The target is a bacterial DUF5348 domain-containing protein.

Target sequence: MKQGSLFYDPSSERMDIRFGLESYYGGLHCGTGMDVLINGKWVPTRIELGEDWYLVGIKTDNISGLVVRL

Starting minibinder sequence: MTEQEFWQRLNALVDQLGGPRPPPKPPSPNDPAYKNYKNGYYYRPDGKARPIEYEKPPKPRKPAPESERERIDQRIRELIEQYQREQAAA

Predicted starting complex, target first:
Amino acid sequence: MKQGSLFYDPSSERMDIRFGLESYYGGLHCGTGMDVLINGKWVPTRIELGEDWYLVGIKTDNISGLVVRL
Amino acid sequence: MTEQEFWQRLNALVDQLGGPRPPPKPPSPNDPAYKNYKNGYYYRPDGKARPIEYEKPPKPRKPAPESERERIDQRIRELIEQYQREQAAA
């Protein structure tokens, strides 16, 4: 698994994962599965686009900056 | 600072640099997400399709002015060094 951080890319209007300063996943697609780190534990989830981008089953005000692995 | 705060700050600084990013790529057939993706559509478990947003071309990103790029790069280096020191001390 490769670990990175979720961020919003306004140029593509999709969430992406940053693995490094110039290393990205390449824009996330709806239905992409990942583990998200919540309170020290990896939780399986997937990303979807509703009104805004969200992680299924994850209750948080802001998914940007969350650590994920896939 | 927390790891989420670190990434939020890092992402904000890198966003200030701007510049082009590669366009989103479609999922490969072996990607676990691919079973819900077909012909430019995401298929929900109930079989209903919705357009996949990656088909929308990305908007151009303006790079930061050269006069600002070195300053932003220095702030990125300082943030990374600060976080690494905090993690080593923990």
């Amino acid at each position: 698994m490769k670990q990175g951080s979720l961020f919003y890319d306004p140029s593509s209007e999709r969430m992406d994962i940053r693995f490094g300063l110039e290393s990205y996943y390449g824009g996330l697609h709806c239905g992409t599965g990942m583990d998200v780190l919540i309170n020290g534990k990896w939780v399986p989830t997937r990303i979807e686009l509703g009104e805004d981008w969200y992680l299924v089953g994850i209750k948080t005000d802001n998914i940007s900056g969350l650590v994920v692995r896939l | 600072m927390t790891e989420q705060e670190f990434w939020q700050r890092l992402n904000a600084l890198v966003d200030q640099l701007g510049g082009p990013r590669p366009p989103p790529k479609p999922p490969s057939p072996n990607d676990p997400a691919y079973k819900n993706y077909k012909n430019g559509y995401y298929y929900r478990p109930d079989g209903k399709a919705r357009p996949i947003e990656y088909e929308k071309p990305p908007k151009p990103r303006k790079p930061a002015p050269e006069s600002e790029r070195e300053r932003i790069d220095q702030r990125i280096r300082e943030l990374i060094e600060q976080y690494q020191r905090e993690q080593a001390a923990a």

All structures and binding effects described here are computed predictions, and none has been measured.

Trial 1 makes the changes E3→Q and V14→A in the binder's first helix, for a predicted gain. Q3 rests against target V67 as the glutamate did, but without the charge. A14 only grazes target R18 and L21, whereas the valine sat against R18. No substantial new contact explains the gain, and neither change can take the credit alone. Both enter the running best.

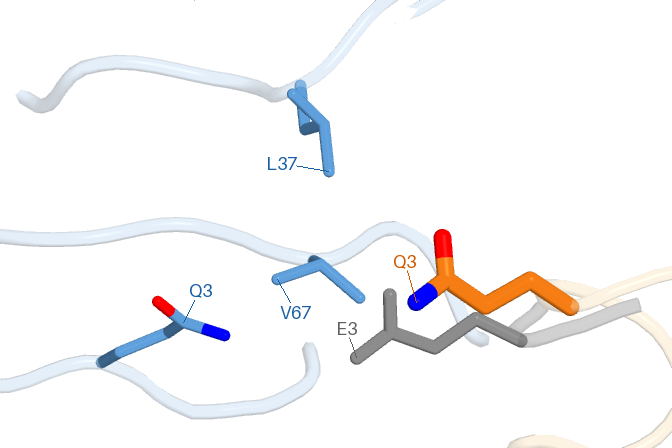
E3→Q near target Q3, L37 and V67, with the old side chain gray, the new one orange and target residues blue. Throughout, dashed lines are the polar contacts of just the one model drawn; the text follows the consensus of the predictions, so the two can differ.

Trial 2 combines N11→D, R21→E and P23→L, and the predicted loss is large, with no reliable placement of the binder. In the running best, helix residue N11 hydrogen-bonds to target S5 and R18, and loop residue R21 forms a salt bridge with target D9. P23 merely brushes target G26. Putting a negative charge beside D9 is a plausible cause, though the changes are not separated.

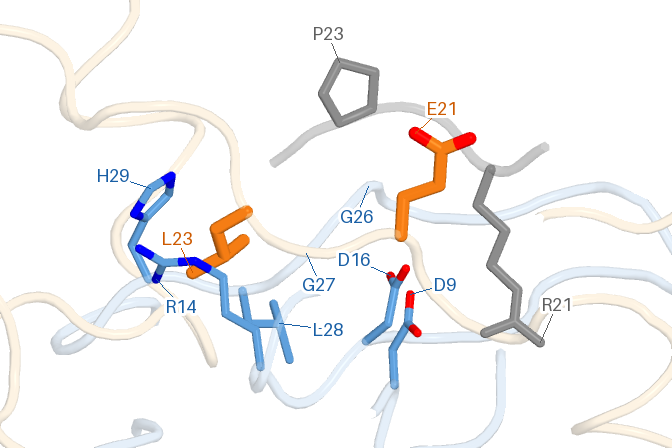
R21→E and P23→L, overlaid on the earlier pose, near target D9, R14, D16 and G26.

Trial 3, Y42→R with E53→T, is predicted to be harmless but brings no gain, so it is not kept. Y42, on the binder's first strand, lay against target C30 and E48, and loop residue E53 paired with target R14. Neither replacement holds a lasting contact, which suggests that these interactions are dispensable at this stage.

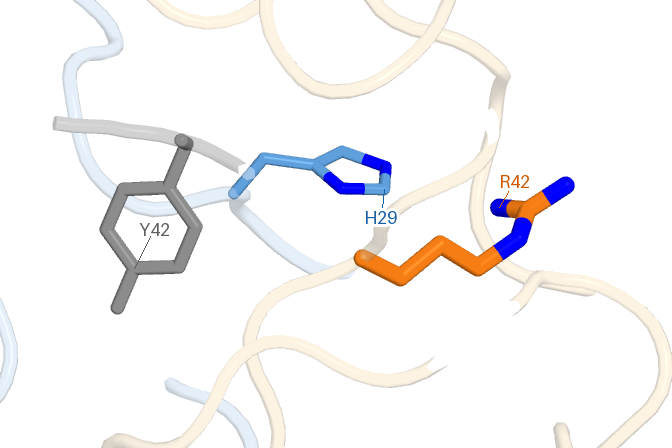
Y42→R near target H29, with the old binder overlaid on the new pose.

Trial 4 changes only A33→G, in a binder loop, and the modelled interaction gets stronger. The alanine leaned on target G31, whereas the glycine makes a backbone-to-backbone hydrogen bond with it. Binder K25, D31 and P32 also gain contacts with target Y25, T32 and G33, respectively. Removing the methyl group probably lets the loop settle closer to this glycine-rich stretch. The change is carried forward.

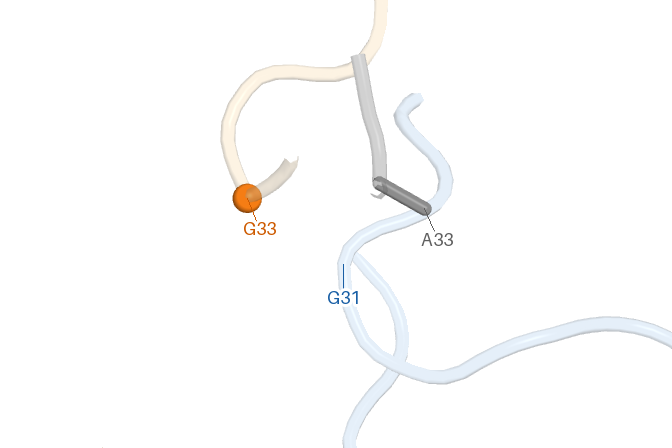
A33→G beside target G31, with the old binder overlaid on the new pose.

In trial 5, the predicted effect of the loop changes K25→R and D31→E is negative. R25 keeps the lysine's contacts with target Y25 and H29 and adds a backbone hydrogen bond to G26. E31, however, loses the aspartate's contact with target T32. Binder P22 also leaves target Y24, and binder Y37 and Y42 leave C30. Both changes preserve charge, so the longer side chains may be disturbing the fit. Neither is kept.

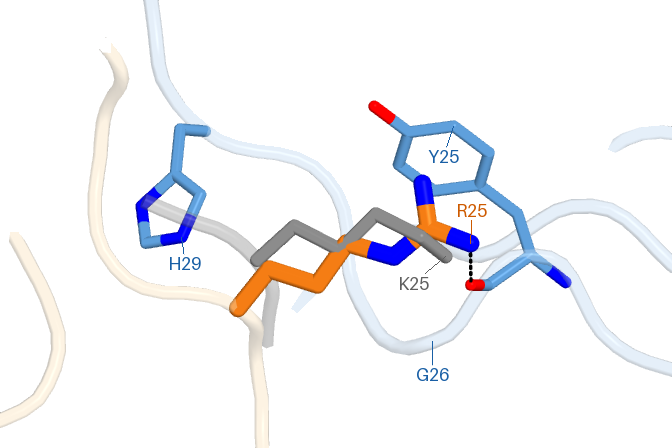
K25→R alongside target Y25, G26 and H29.

Trial 6 brings together Q3→F, A14→L and Y42→L, for a large predicted loss and no dependable model of the complex. Previously, Q3 met target V67, A14 sat lightly by R18 and L21, and Y42 touched C30 and G31 and hydrogen-bonded to E48. Since losing Y42 was tolerated in trial 3, added bulk on the helix is a reasonable suspect, but it is not tested alone.

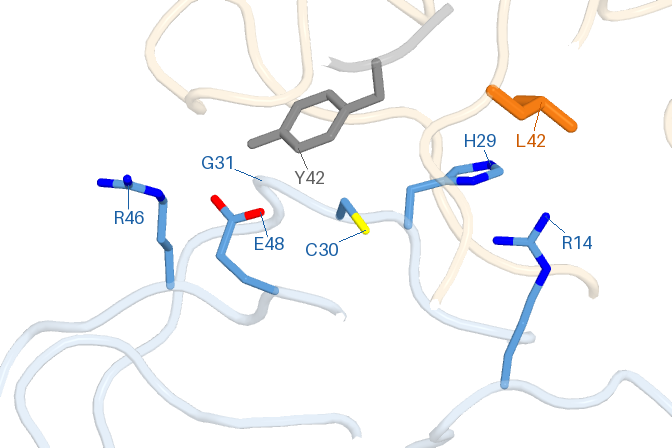
Y42→L, overlaid on the earlier pose, near target C30, G31 and E48.

Trial 7 pairs Q4→D with R61→I and is predicted to be very harmful, leaving the binder's position uncertain. In the running best, Q4 reaches from the first helix to hydrogen-bond with the backbone of target N62 and S64, while loop residue R61 rests on target S11. Aspartate is shorter than glutamine and cannot donate those bonds, which may account for part of the loss.

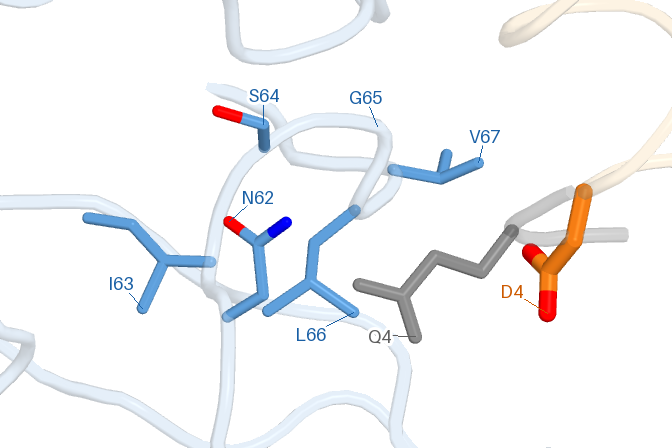
Q4→D beside the target segment from N62 to V67.

Trial 8, E53→L alone, has a neutral predicted effect and is not kept. The backbone of binder E53 hydrogen-bonded to target R14. The leucine stays clear of the target, but the backbone of binder Y54 takes over that bond. As in trial 3, the design appears not to need glutamate here.

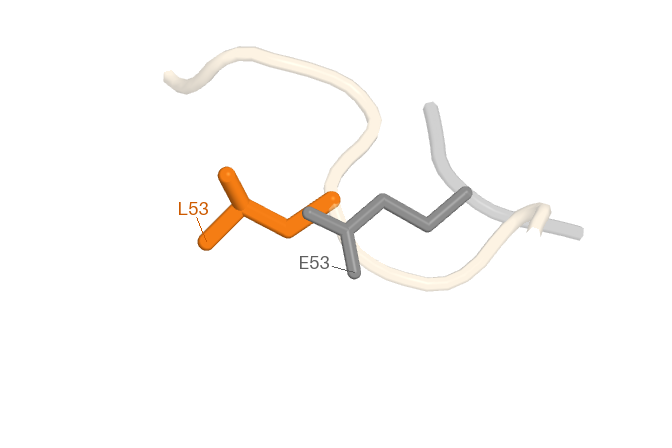
E53→L, with the old binder overlaid on the new pose and no target residue close enough to draw.

With Y37→G and Y54→L in trial 9, the modelled interaction gets much weaker. Loop residue Y37 lay against target H29 and hydrogen-bonded to the backbone of C30, and glycine does neither. L54 sits more firmly on H29 than the tyrosine did, yet binder P24, D31 and P32 lose contacts with target G27, T32 and G33, with P32 shifting to G31. The ring at 37 may help organize these loops, although either change could contribute.

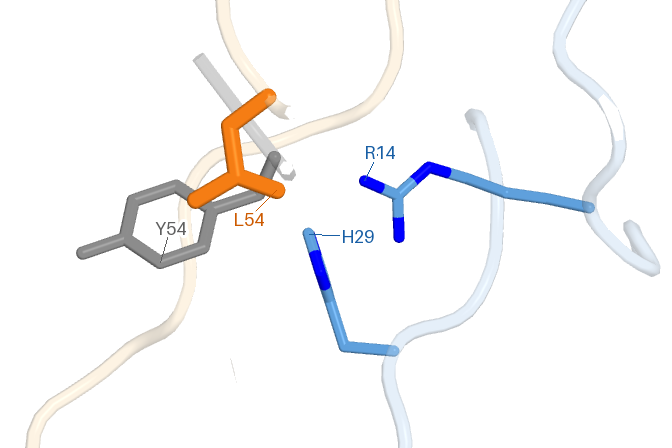
Y54→L near target R14 and H29.

Trial 10 tests Q4→Y by itself, giving a predicted loss. The tyrosine still touches target G65 but gives up L66 and the hydrogen bonds to the N62 and S64 backbone. Further along the helix, binder W7 shifts from target G65 toward G4 and R18, and N11 loses contact with F7. Taken with trial 7, this suggests that the site favors glutamine's reach and hydrogen-bonding amide. Q4 stays.

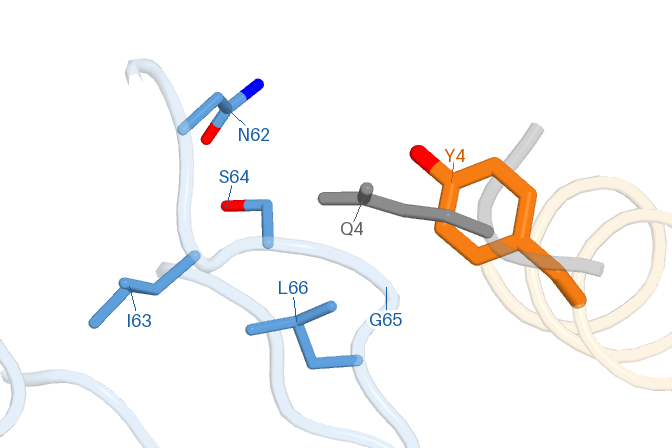
Q4→Y beside the target segment from N62 to L66.

Trial 11 introduces E53→D and D73→F, which together are predicted to be helpful. D53 keeps the backbone hydrogen bond to target R14 and adds a salt bridge with it. On the second helix, D73 had no persistent partner, whereas F73 lies against target L21. Binder L17 also gains contact with target E22, while P24 loses G27. Covering a leucine with a nonpolar ring is an attractive explanation, but the charge pair may matter too. Both changes join the running best.

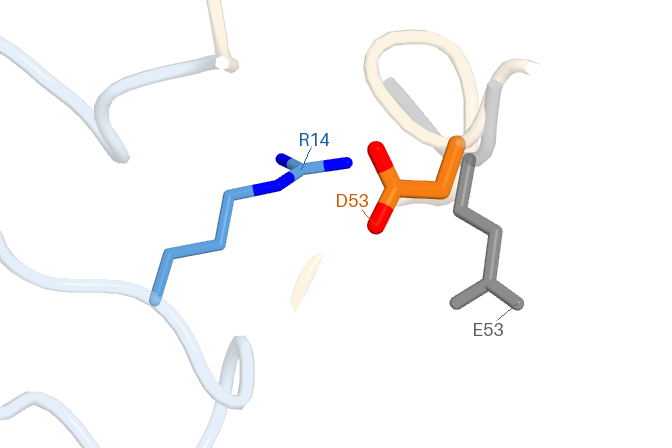
E53→D next to target R14.

For trial 12, with A14→Y, R21→K and K56→Q, the predicted effect is strongly negative. Y14 presses against target R18 and L21. K21 retains the salt bridge to target D9 but loses the arginine's contact with F7, and Q56 gives up a faint contact with R14. Binder N11, L17 and P22 lose interactions with target L6, E22 and Y24. Crowding at 14 would fit trial 6, though lysine may also be a poor substitute for arginine's flat guanidinium group.

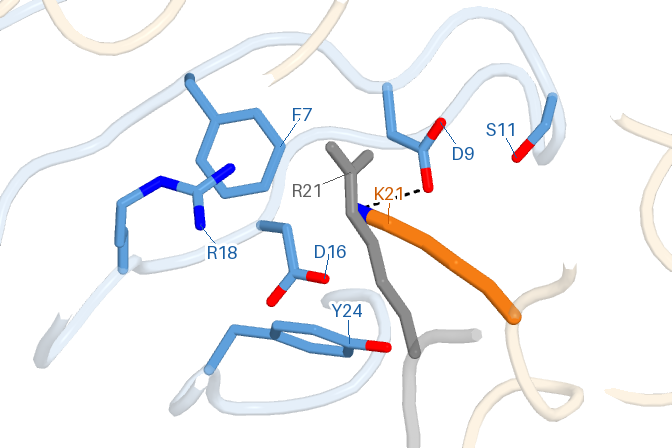
R21→K among target F7, D9, R18 and Y24.

Trial 13 makes N11→D, P22→L and R61→L, and a large predicted loss follows, with no trustworthy binding arrangement. N11 had hydrogen-bonded to target S5, R18 and the backbone of L6. P22 had lain along target Y24, Y25 and G26, and R61 against S11. Aspartate lacks asparagine's donor group, and leucine lacks proline's rigidity. N11→D also featured in trial 2, but never appears alone, so its share is uncertain.

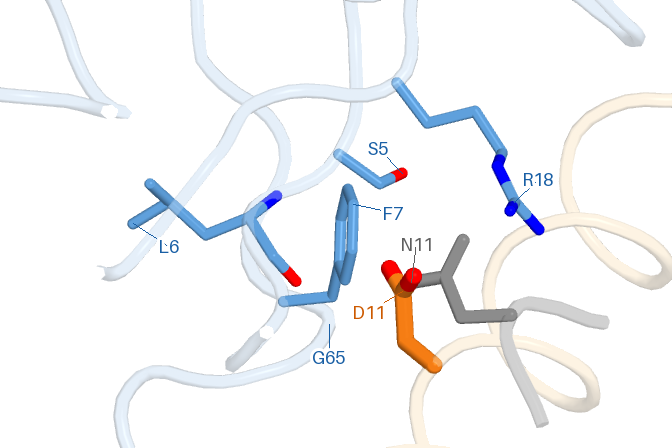
N11→D near target S5, L6, F7 and R18.

In trial 14, the loop change P58→N leaves predicted binding about the same and is not adopted. The proline rested on target S12, while the asparagine only skims S11 and S12. This contact seems to contribute little.

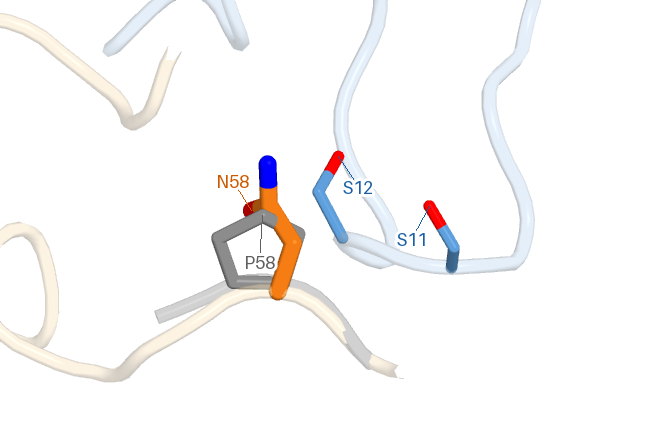
P58→N by target S11 and S12.

Trial 15 combines P24→T, Y37→F and R44→G, and the predicted effect is positive. T24 keeps the proline's contact with target R14, adds G27 and H29, and hydrogen-bonds to the G27 backbone, which proline cannot do as a donor. F37 stays against H29 without the tyrosine's bond to C30. G44, on the first strand, gives up a hydrogen bond to the backbone of target L49, but binder R50 now bonds to the backbones of L49 and G50. The credit cannot be divided, and all three changes are kept.

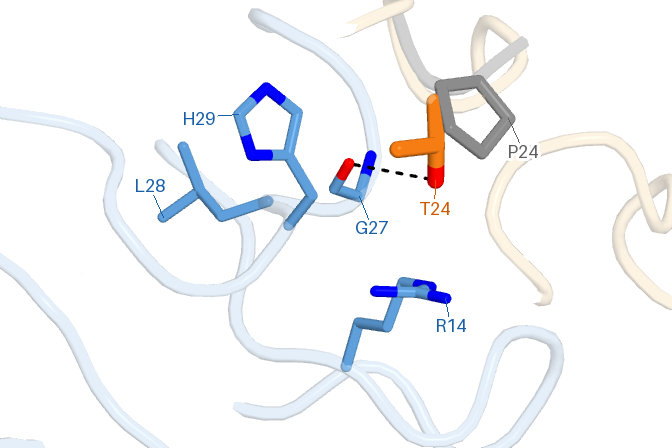
P24→T beside target R14, G27 and H29.

Trial 16 applies R21→T, T24→H and R69→T, and the modelled interaction becomes far weaker. None of the new residues maintains contact with the target. Gone are the interactions of R21 with target F7, D9 and Y24, those of T24 with R14, G27 and H29, and the salt bridge from R69, on the second helix, to target E22. Losing so much at once plausibly explains the result without singling out one change.

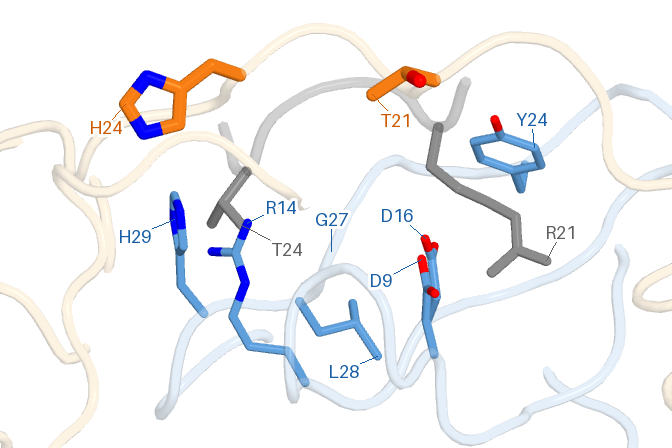
R21→T and T24→H near target D9, R14, Y24, G27 and H29.

Trial 17, comprising T24→P, D31→S and K56→R, is predicted to be very harmful. P24 still touches target R14 and G27 but loses H29 and the hydrogen bond to G27. S31 drops the aspartate's hydrogen bond to H29 and only grazes target G31. Neither residue at 56 engages the target consistently. Weaker contact around H29 is a likely cause, though proline at 24 served in earlier designs and may not be responsible alone.

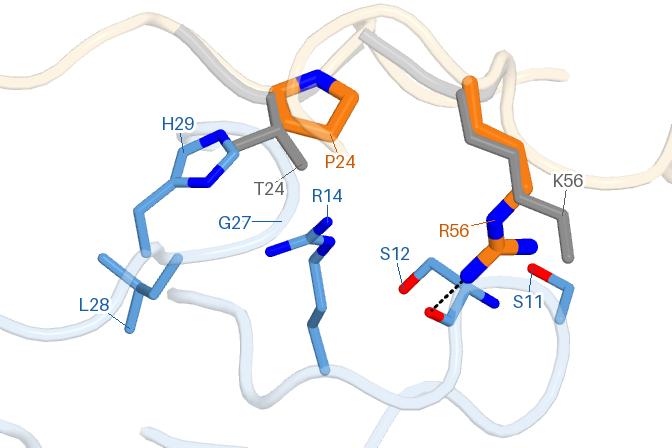
T24→P and K56→R near target S11, S12, R14, G27 and H29.

The best design overall is the one from trial 15. It carries E3→Q, V14→A, P24→T, A33→G, Y37→F, R44→G, E53→D and D73→F, with a confidently modelled interface and a large predicted gain over the start.

Final sequence: MTQQEFWQRLNALADQLGGPRPPTKPPSPNDPGYKNFKNGYYYGPDGKARPIDYEKPPKPRKPAPESERERIFQRIRELIEQYQREQAAA

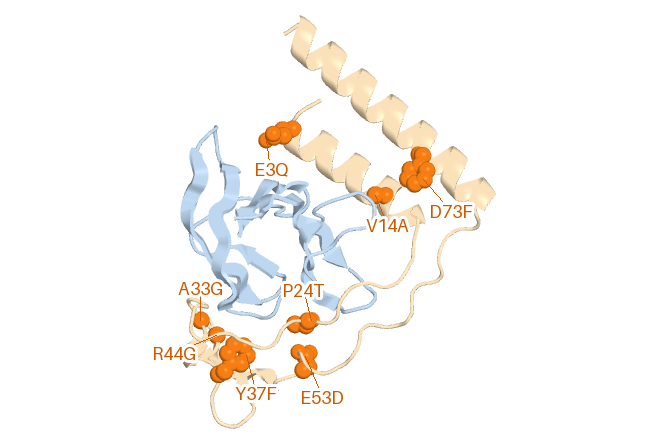
The whole final complex, with the target pale blue, the binder pale orange and side chains that differ from the start as orange spheres.

The predictions favor a first helix with amide side chains at binder positions 4 and 11, bonding to the target's N62 and S64 backbone and to S5, L6 and R18. W7 lies between them against target S5, G65 and V67, though it is never varied. A small residue appears to suit position 14, and nonpolar F73 and I76 cover target L21. In the loops, the favored arrangement has R21 paired with target D9, P22 along Y24 to G26, a small hydrogen-bond donor at 24 facing G27, and glycine at 33 against G31. An aromatic ring at 37 and aspartate at 31 meet target H29.

The clearest single-change evidence supports Q4 and G33, while the other preferences are inferred from contacts and combined changes. Positions 53 and 58 look tolerant. The predictions argue against tyrosine at 4 and, less directly, against acids at 4, 11 or 21, bulk at 14, replacing R21 even with lysine, and stripping away the side chains around target H29.